# Editing an antibody Fv against a Streptomyces dehydratase

The target is a putative pterin-4-alpha-carbinolamine dehydratase from Streptomyces.

Target sequence: MPAAPLSQQEIEDHLGELPGWSLEGDRITCTYRLHSHFAALGLTAHVAAIQDELNHHSDLTLGYNTVSLSVNTHDAGGVVTENDLRLAARVTAIADGHGVR

Starting Fv, numbered sequentially along each chain: VH: EVQLVQSGAEVKKPGSSVKVSCKASGGTFSNSIFSWVRQAPGQGLEWMGGIRTTSGTTNYAQKFQGRVTITADESTSTAYMELSSLRSEDTAVYYCARVLLGSSGDKPYSWGQGTLVTVSS VL: NFMLTQPHSVSESPGKTVTISCTRSSGRIGGKSIYWYQQRPGSAPTTVIYRGSNRPSGVPDRFSGSIDSSSNSASLTISGLKTEDEADYYCQSSLLIEADMVFGGGTKLTVL

Structure prediction before any mutation:
């Protein structure tokens, strides 16, 4: 079943547990900084694998030494749902192992 | 303030199952997480699993995966934890705990009084 | 898959201040992820700090919680210690989207 939209208060409560993630309009976002472009590519690949596993994908951007995610749930009308927060939690769990600053 | 009242103490034989109830009153049952935490004699608190009442989504600690089932019944405002294939090391006090989500007046976890489960032959 | 480490025991005299630490082994500690529980012998736990630094109604303001991201730790500070504060204290990290709790090993506070 598609996930239901979450209230702003519920989204903010969950984000308080996820360092670096914030609510921006109808999306949740995070930008990680790394020591090199190659390290940023490594994190990007790991995030992509998580997204395929969850069958839930963000706007994932590899910059020079950054990795940015911006995500909501298109099937729910372009709003934040629990699926977006689960992606954020999974990415948060592995980010420090890649050396994010 | 929600009050959580758990079912009474139980004595069980190894290999059997126990189902502990946790009835919520004086507050909202929906949009909550109910968690089950146990404490063996002289030991610390050990998380077993939890349920989000809004979606019915459950998560279980790996140690208990396959032996624990957590459910919620909104019509009776009651959460349940069932632990199967009991062993002597499952002797513990079992607590339920609940946190309300999305409320502007954020609430701490509320705790039930605990249910002693003794597993002996 | 991380651990929360607390000292096994702490002690201090009535009227003094004690701080109980809670260090997360891996992954960054969230600013609102930490809860603290007090448990007296034979009793259920009760919440003394939630979401990092908030006190529930009825908890004295001499209890305070903080999170230090640079040491990846949380602290419970109890000032003006009273003999009634003798208890076990547990920190706990929540991840509410997963209905998940990780408990520290607990700290026995003795008020001498």
């Amino acid at each position: 079943m598609p996930a239901a939209p979450l209230s702003q208060q519920e989204i903010e409560d969950h984000l308080g547990e996820l360092p670096g993630w914030s609510l921006e309009g109808d999306r949740i976002t995070c930008t990680y900084r790394l020591h090199s472009h190659f390290a940023a590519l490594g994190l990007t690949a790991h995030v992509a694998a998580i997204q395929d596993e969850l069958n839930h994908h963000s706007d994932l951007t590899l910059g020079y030494n950054t990795v940015s995610l911006s995500v909501n749930t298109h099937d729910a009308g372009g709003v934040v749902t629990e699926n977006d927060l689960r992606l954020a939690a999974r990415v948060t769990a592995i980010a420090d192992g890649h050396g994010v600053r | 303030e929600v009050q959580l009242v758990q079912s009474g103490a139980e004595v069980k034989k190894p290999g059997s199952s126990v189902k502990v109830s946790c009835k919520a009153s004086g507050g909202t049952f929906s949009n909550s997480i109910f968690s089950w935490v146990r404490q063996a004699p002289g030991q610390g608190l050990e998380w077993m699993g939890g349920i989000r009442t809004t979606s019915g989504t459950t998560n279980y600690a790996q140690k208990f995966q396959g032996r624990v089932t957590i459910t919620a019944d909104e019509s009776t405002s009651t959460a349940y934890m069932e632990l199967s294939s009991l062993r002597s090391e499952d002797t513990a006090v079992y607590y339920c705990a609940r946190v309300l989500l999305g409320s502007s007046g954020d609430k701490p976890y509320s705790w039930g009084q605990g249910t002693l489960v003794t597993v002996s032959s | 898959n991380f651990m929360l480490t607390q000292p096994h025991s702490v002690s201090e005299s009535p009227g003094k201040t004690v701080t109980i630490s809670c260090t997360r082994s891996s992954g960054r500690i969230g600013g609102k992820s930490i809860y603290w529980y007090q448990q007296r012998p034979g009793s259920a736990p009760t919440t003394v700090i939630y979401r990092g630094s908030n006190r529930p109604s009825g908890v004295p303001d001499r209890f305070s919680g903080s999170i230090d991201s640079s040491s990846n730790s949380a602290s419970l500070t109890i000032s003006g210690l009273k003999t009634e504060d003798e208890a076990d204290y547990y920190c706990q990290s929540s991840l509410l989207i997963e209905a998940d709790m990780v408990f520290g090993g607990g700290t026995k506070l003795t008020v001498l």

All structures and binding changes here are computed predictions, unconfirmed by measurement.

## Variant 1

Problem: Would I regret ordering heavy S103->N with light G30->K?

Solution: Probably; predicted binding gets far worse. The original residues only graze the target, heavy S103 at Q9 and D13, light G30 around P19. The variant cannot be placed reliably, leaving the cause open.

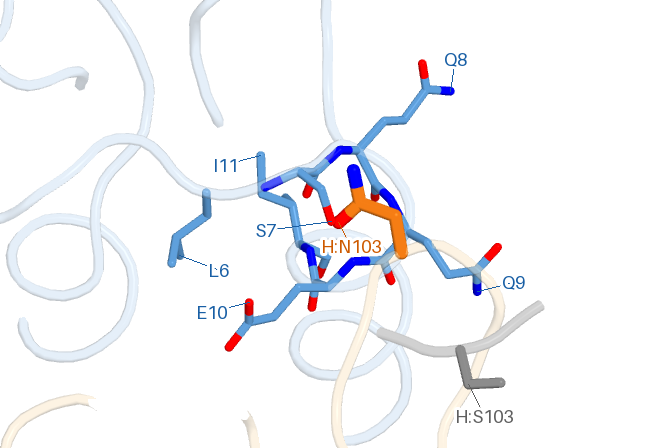
Heavy S103->N overlaid on the earlier pose near target Q9 and E10, with the old side chain gray, the new orange and target residues blue. Here and below, any dashes link polar atoms that lie close in one sampled model; the discussion ignores those that don't recur across predictions.

## Variant 2

Problem: Consider heavy R52->L with heavy L101->K. Do they raise, lower or preserve binding?

Solution: They lower predicted binding sharply. In the reference, heavy R52 forms salt bridges with target E10 and E82, while heavy L101 rests against E10. No dependable pose emerges, and neither edit can be blamed alone.

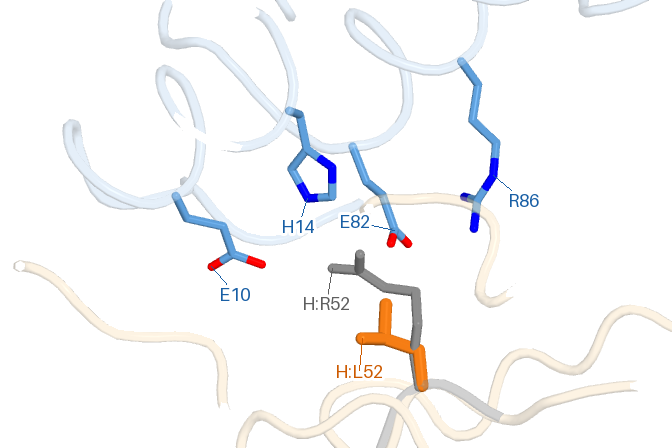
Heavy R52->L overlaid on the earlier pose beside target E10, H14, E82 and R86.

## Variant 3

Problem: Do heavy N31->K and light G31->R rate as positive, negative or null for affinity?

Solution: Positive, by prediction, and this becomes the reference. In CDR-H1, heavy K31 turns a faint contact with target E10 into packing and a salt bridge, while heavy R52 loses its E10 bridge. Light R31, like the glycine, only skims target G16, so the lysine seems the likelier contributor, though it is not tested alone.

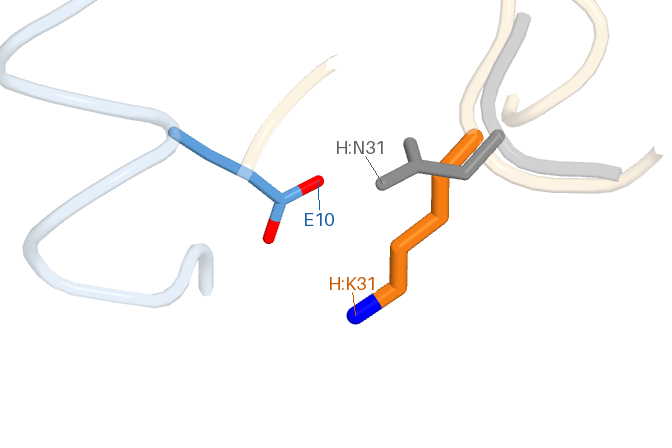
Heavy N31->K beside target E10.

## Variant 4

Problem: Could you assess whether light G30->A makes a better or worse binder?

Solution: A better predicted binder, and the new reference. Glycine hardly reaches the target, whereas alanine sits against target E17 and P19. Its methyl probably fills a small gap and steadies CDR-L1. Salt bridges also form from light R28 to target D96 and light E98 to target R86.

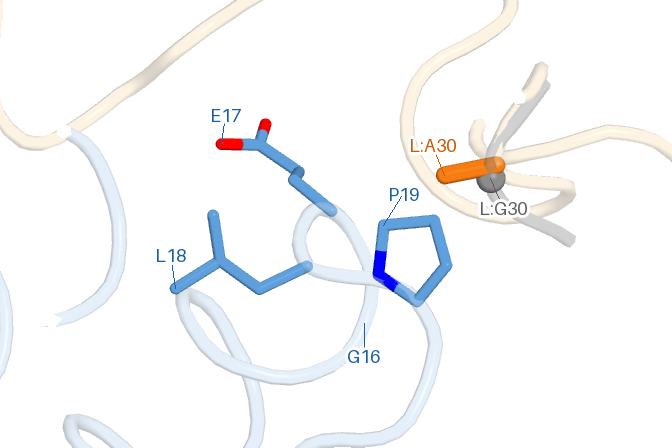
Light G30->A beside target G16, E17, L18 and P19.

## Variant 5

Problem: Do heavy K31->N and heavy L101->T favour binding or disfavour it?

Solution: They strongly disfavour it in the model. Heavy K31's salt bridge to target E10 disappears, as does heavy L101's packing against target H14. Neither replacement keeps a stable contact, perhaps because both are shorter.

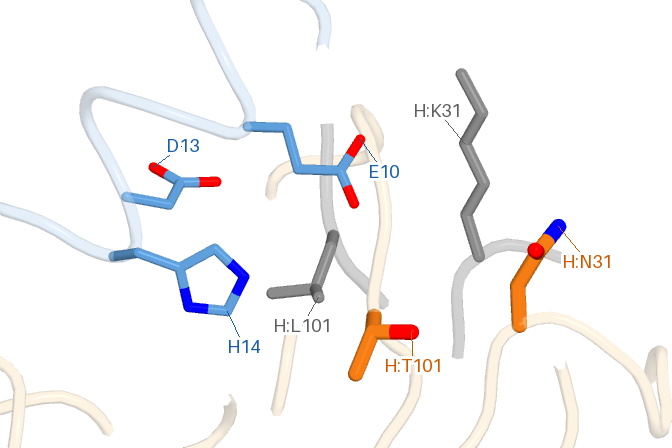
Heavy L101->T and K31->N near target E10, D13 and H14.

## Variant 6

Problem: Would I regret ordering light A30->S with light I97->L?

Solution: Probably; expected binding falls steeply, with no trustworthy pose. In the reference, light I97 in CDR-L3 nestles among target H14, E82, L85 and R86. Leucine is similarly hydrophobic, so shape may matter, but serine could also disturb the alanine's fit against target E17 and P19.

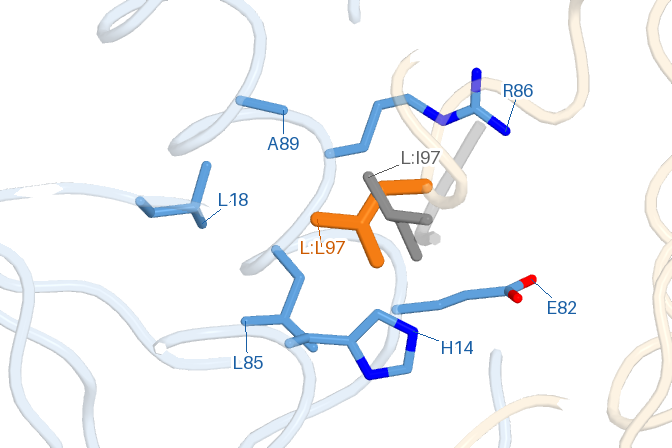
Light I97->L among target H14, E82, L85 and R86.

## Variant 7

Problem: Consider light K32->L with light E98->Q. Does binding rise, fall or hold?

Solution: Predicted binding falls a long way. Light position 32 still meets target G16, but neutral Q98 trades the salt bridge with target R86 for contact with A89. The pose shifts and heavy-chain contacts are lost, suggesting that the charge pair helps align the binder.

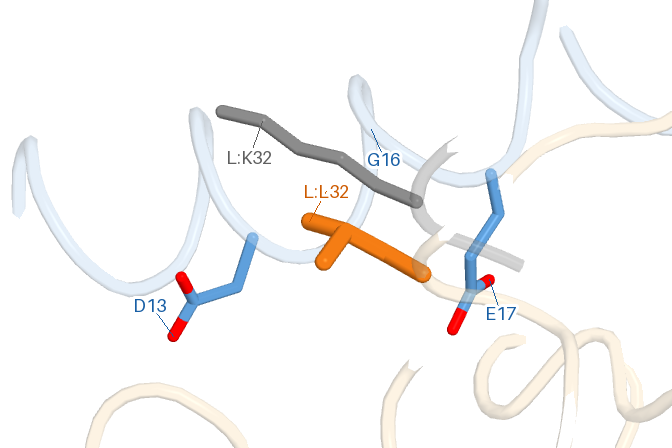
Light K32->L beside target D13, G16 and E17.

## Variant 8

Problem: Is light S94->L positive, negative or null for affinity?

Solution: Strongly negative, as computed. Serine's hydroxyl hydrogen-bonds to target E17, which leucine's side chain cannot do. Heavy K31 also loses its hold on target E10. This lone edit suggests that a small polar residue suits the spot beside E17.

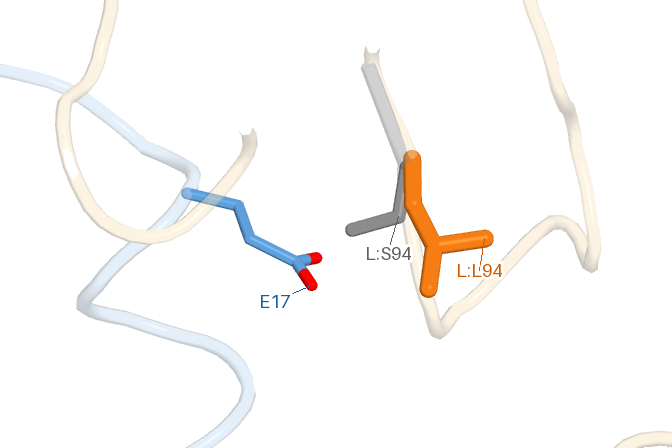
Light S94->L beside target E17.

## Variant 9

Problem: Would heavy K31->N with heavy R52->I make a better or worse binder?

Solution: A worse one, by prediction. Salt bridges to target E10 and E82 vanish, along with hydrogen bonds to H14 and E82. Losing both positive charges beside this acidic surface may be the cost, but their shares are unresolved.

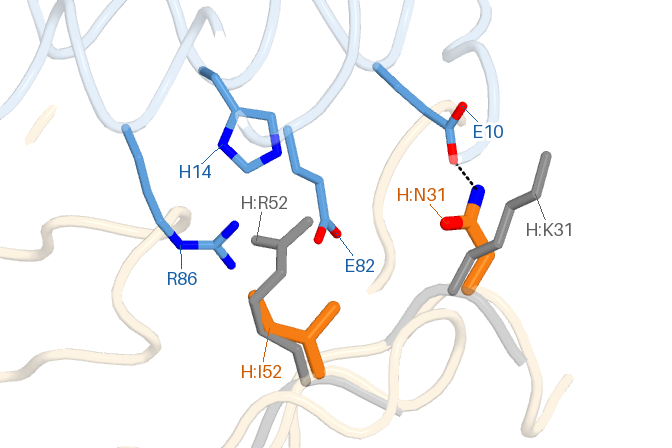
Heavy R52->I and K31->N near target E10, H14, E82 and R86.

## Variant 10

Problem: Do heavy L101->I and light D100->I favour binding or disfavour it?

Solution: They favour predicted binding, and both enter the reference. Heavy I101 gives up leucine's packing against target H14 and merely brushes D13; light position 100 has no lasting contact either way. Light I97 regains a backbone hydrogen bond to target H14, but the contacts do not clearly explain the gain.

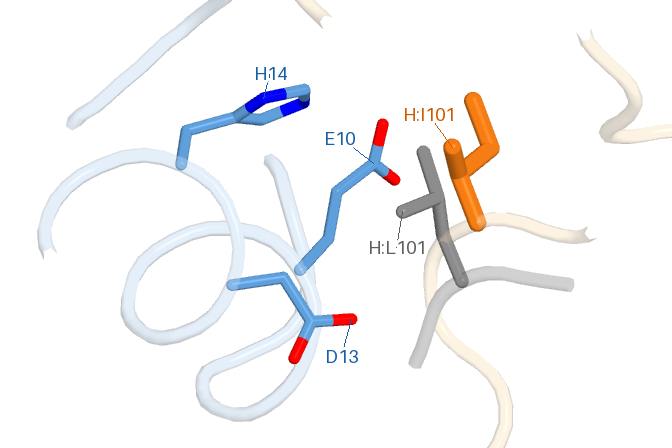
Heavy L101->I near target E10, D13 and H14.

## Variant 11

Problem: Would I regret ordering light R28->W with light I97->Q?

Solution: Probably; modelled binding is far poorer and the pose uncertain. In the reference, light R28 lies against target P19, and light I97 against target H14, E82 and L85. Glutamine may be too polar there, though the bulky tryptophan could contribute.

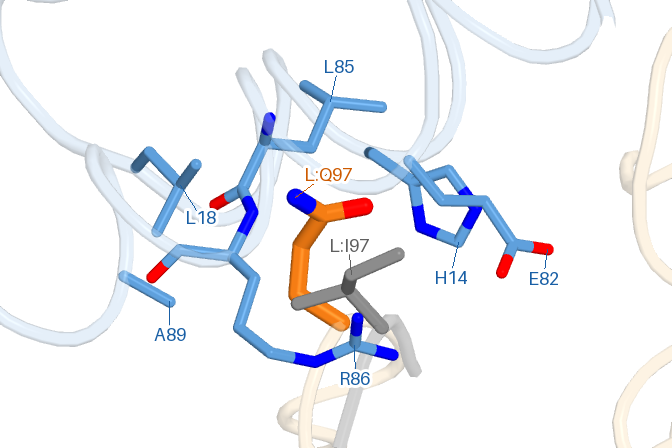
Light I97->Q overlaid on the earlier pose among target H14, E82 and L85.

## Variant 12

Problem: Consider light L96->S. Does it raise, lower or preserve binding?

Solution: It roughly preserves predicted binding, and the reference keeps leucine. The backbone hydrogen bond to target E17 survives, while a new hydrogen bond replaces the packing. Light S94 loses its own bond to E17, so gains and losses may cancel.

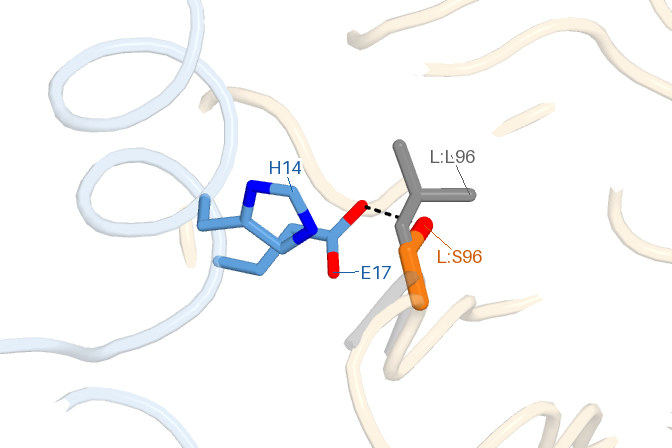
Light L96->S beside target H14 and E17.

## Variant 13

Problem: How do heavy S103->K and light I97->K rate for affinity?

Solution: Strongly negative in prediction, with no credible pose. Heavy S103 only grazes target Q9, whereas light I97 is tucked against target H14, E82 and L85. Burying a charge there is plausibly costly, although the edits are not separated.

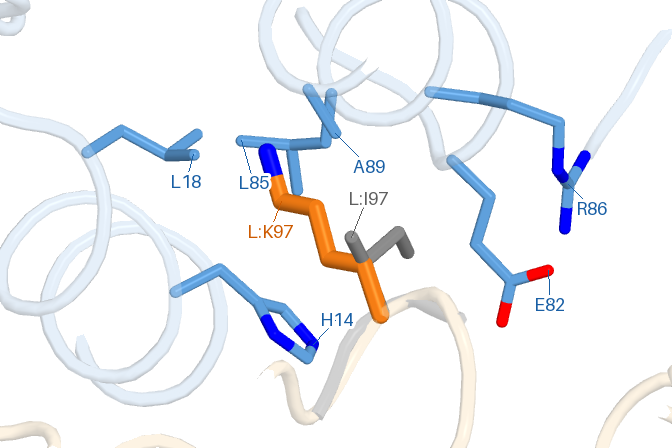
Light I97->K overlaid on the earlier pose among target H14, E82 and L85.

## Variant 14

Problem: Could you judge whether heavy P108->S makes a better or worse binder?

Solution: Neither; predicted binding stays comparable, and the reference stands. Neither residue keeps contact with the target from this CDR-H3 position, which probably explains the tolerance.

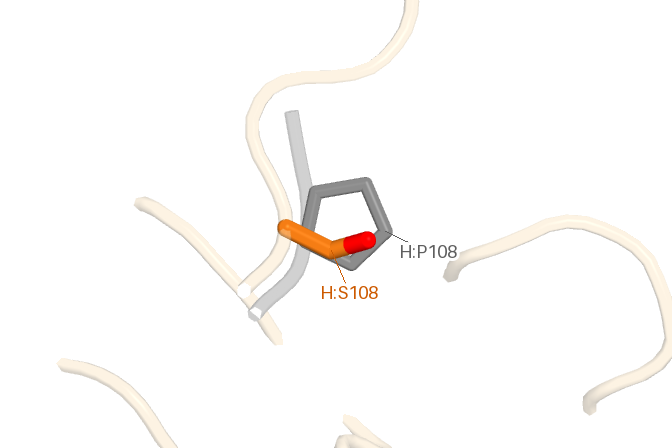
Heavy P108->S, with no target residue close enough to draw.

## Variant 15

Problem: Do heavy S103->K and light E98->W favour binding or disfavour it?

Solution: They heavily disfavour computed binding. Heavy position 103 remains marginal beside target Q9. Tryptophan forfeits glutamate's packing and salt bridge with target R86, and light L95 loses its fit against target A89. The missing negative charge is again a plausible cause.

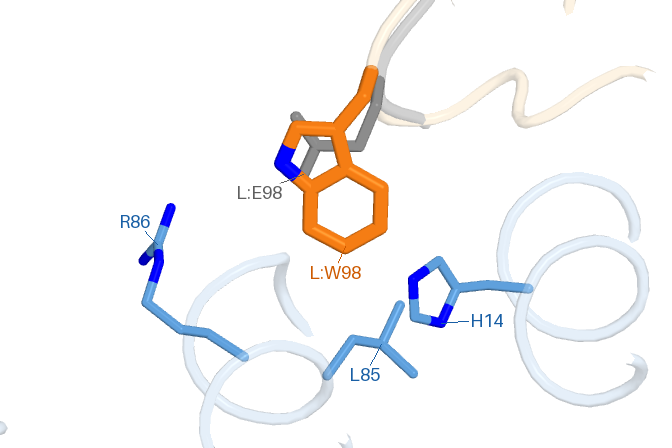
Light E98->W near target H14, L85 and R86, with the old binder overlaid on the new pose.

## Variant 16

Problem: Would I regret ordering light G27->P with light I97->E?

Solution: Probably; predicted binding drops greatly, and the pose is unresolved. Proline could disrupt light G27's backbone hydrogen bond to target D96. Glutamate would put a negative charge where isoleucine meets target E82 and L85. Either might be responsible.

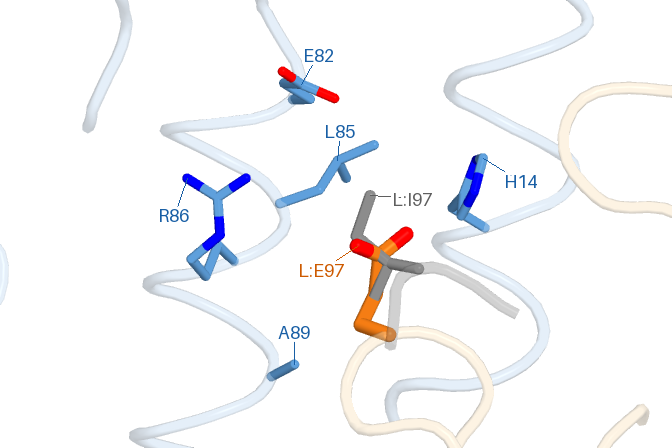
Light I97->E among target H14, E82, L85 and R86.

## Variant 17

Problem: Consider heavy S103->Y with light L95->H. Does binding rise, fall or hold?

Solution: It is predicted to fall. Tyrosine only skims target Q9 and D13, while histidine loses leucine's contact with target A89. That small nonpolar patch probably prefers a hydrophobic partner.

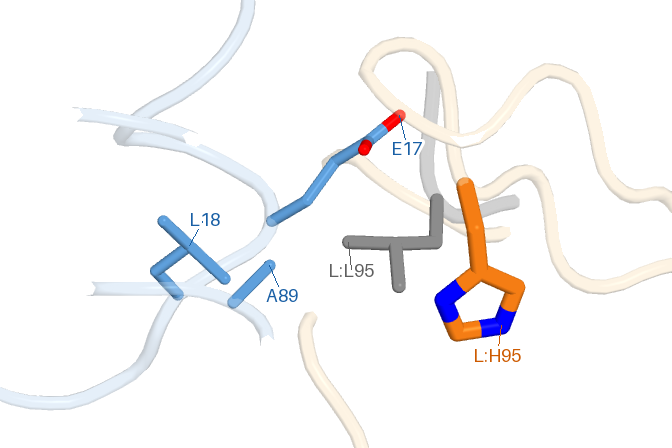
Light L95->H near target E17, L18 and A89.

## Variant 18

Problem: Are heavy I33->V and heavy R52->L positive, negative or null for affinity?

Solution: Positive, as modelled, and both are kept. Heavy position 33 has no stable target contact before or after. Leucine surrenders the salt bridge to target E82, but heavy T57 gains a hydrogen bond to target R86 and heavy I101 settles against target E10, perhaps compensating. Heavy R52->L also appears in variant 2, so its companion edit or the background probably accounts for the contrast.

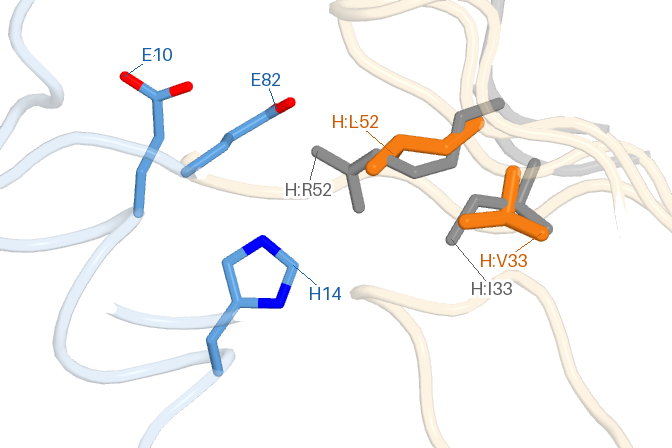
Heavy R52->L and I33->V near target E10, H14 and E82.

## What this target wants

Variant 18 is the best overall, with far better predicted binding than the start. It carries heavy N31->K, I33->V, R52->L and L101->I, plus light G30->A, G31->R and D100->I.

Final sequence: VH: EVQLVQSGAEVKKPGSSVKVSCKASGGTFSKSVFSWVRQAPGQGLEWMGGILTTSGTTNYAQKFQGRVTITADESTSTAYMELSSLRSEDTAVYYCARVLIGSSGDKPYSWGQGTLVTVSS VL: NFMLTQPHSVSESPGKTVTISCTRSSGRIARKSIYWYQQRPGSAPTTVIYRGSNRPSGVPDRFSGSIDSSSNSASLTISGLKTEDEADYYCQSSLLIEAIMVFGGGTKLTVL

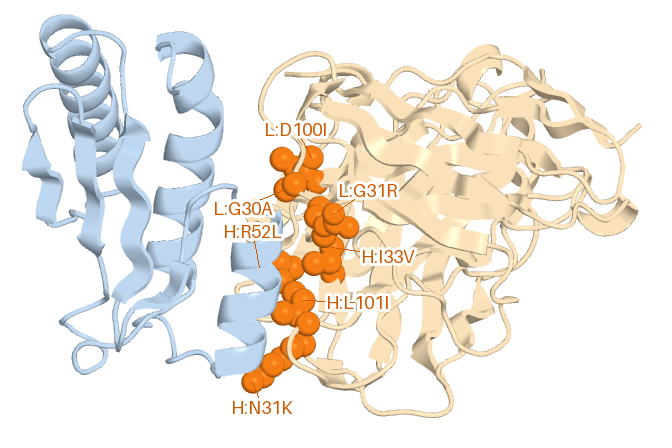
The final complex, with the target pale blue, the binder pale orange and side chains that differ from the start as orange spheres.

On the light chain, the predictions favour small polar S94 at target E17, hydrophobic L95 at target A89, and acidic E98 at target R86. They also favour light I97 against target H14, E82 and L85, and compact light A30 against target E17 and P19. Light position 96, which bonds through its backbone, accepts leucine or serine.

On the heavy chain, they favour positive K31 opposite target E10 and hydrophobic I101 against target E10 and H14. Heavy T54, S55 and T57 supply hydrogen bonds to target E82 and R86, while heavy G102 and K107 hold target D13. In this setting, heavy position 52 needs no charge.

The predictions argue against replacing light I97, neutralising light E98, putting leucine at light 94 or making heavy 101 polar, and show no reward for enlarging heavy S103. Except for light 94, these warnings rest on paired edits.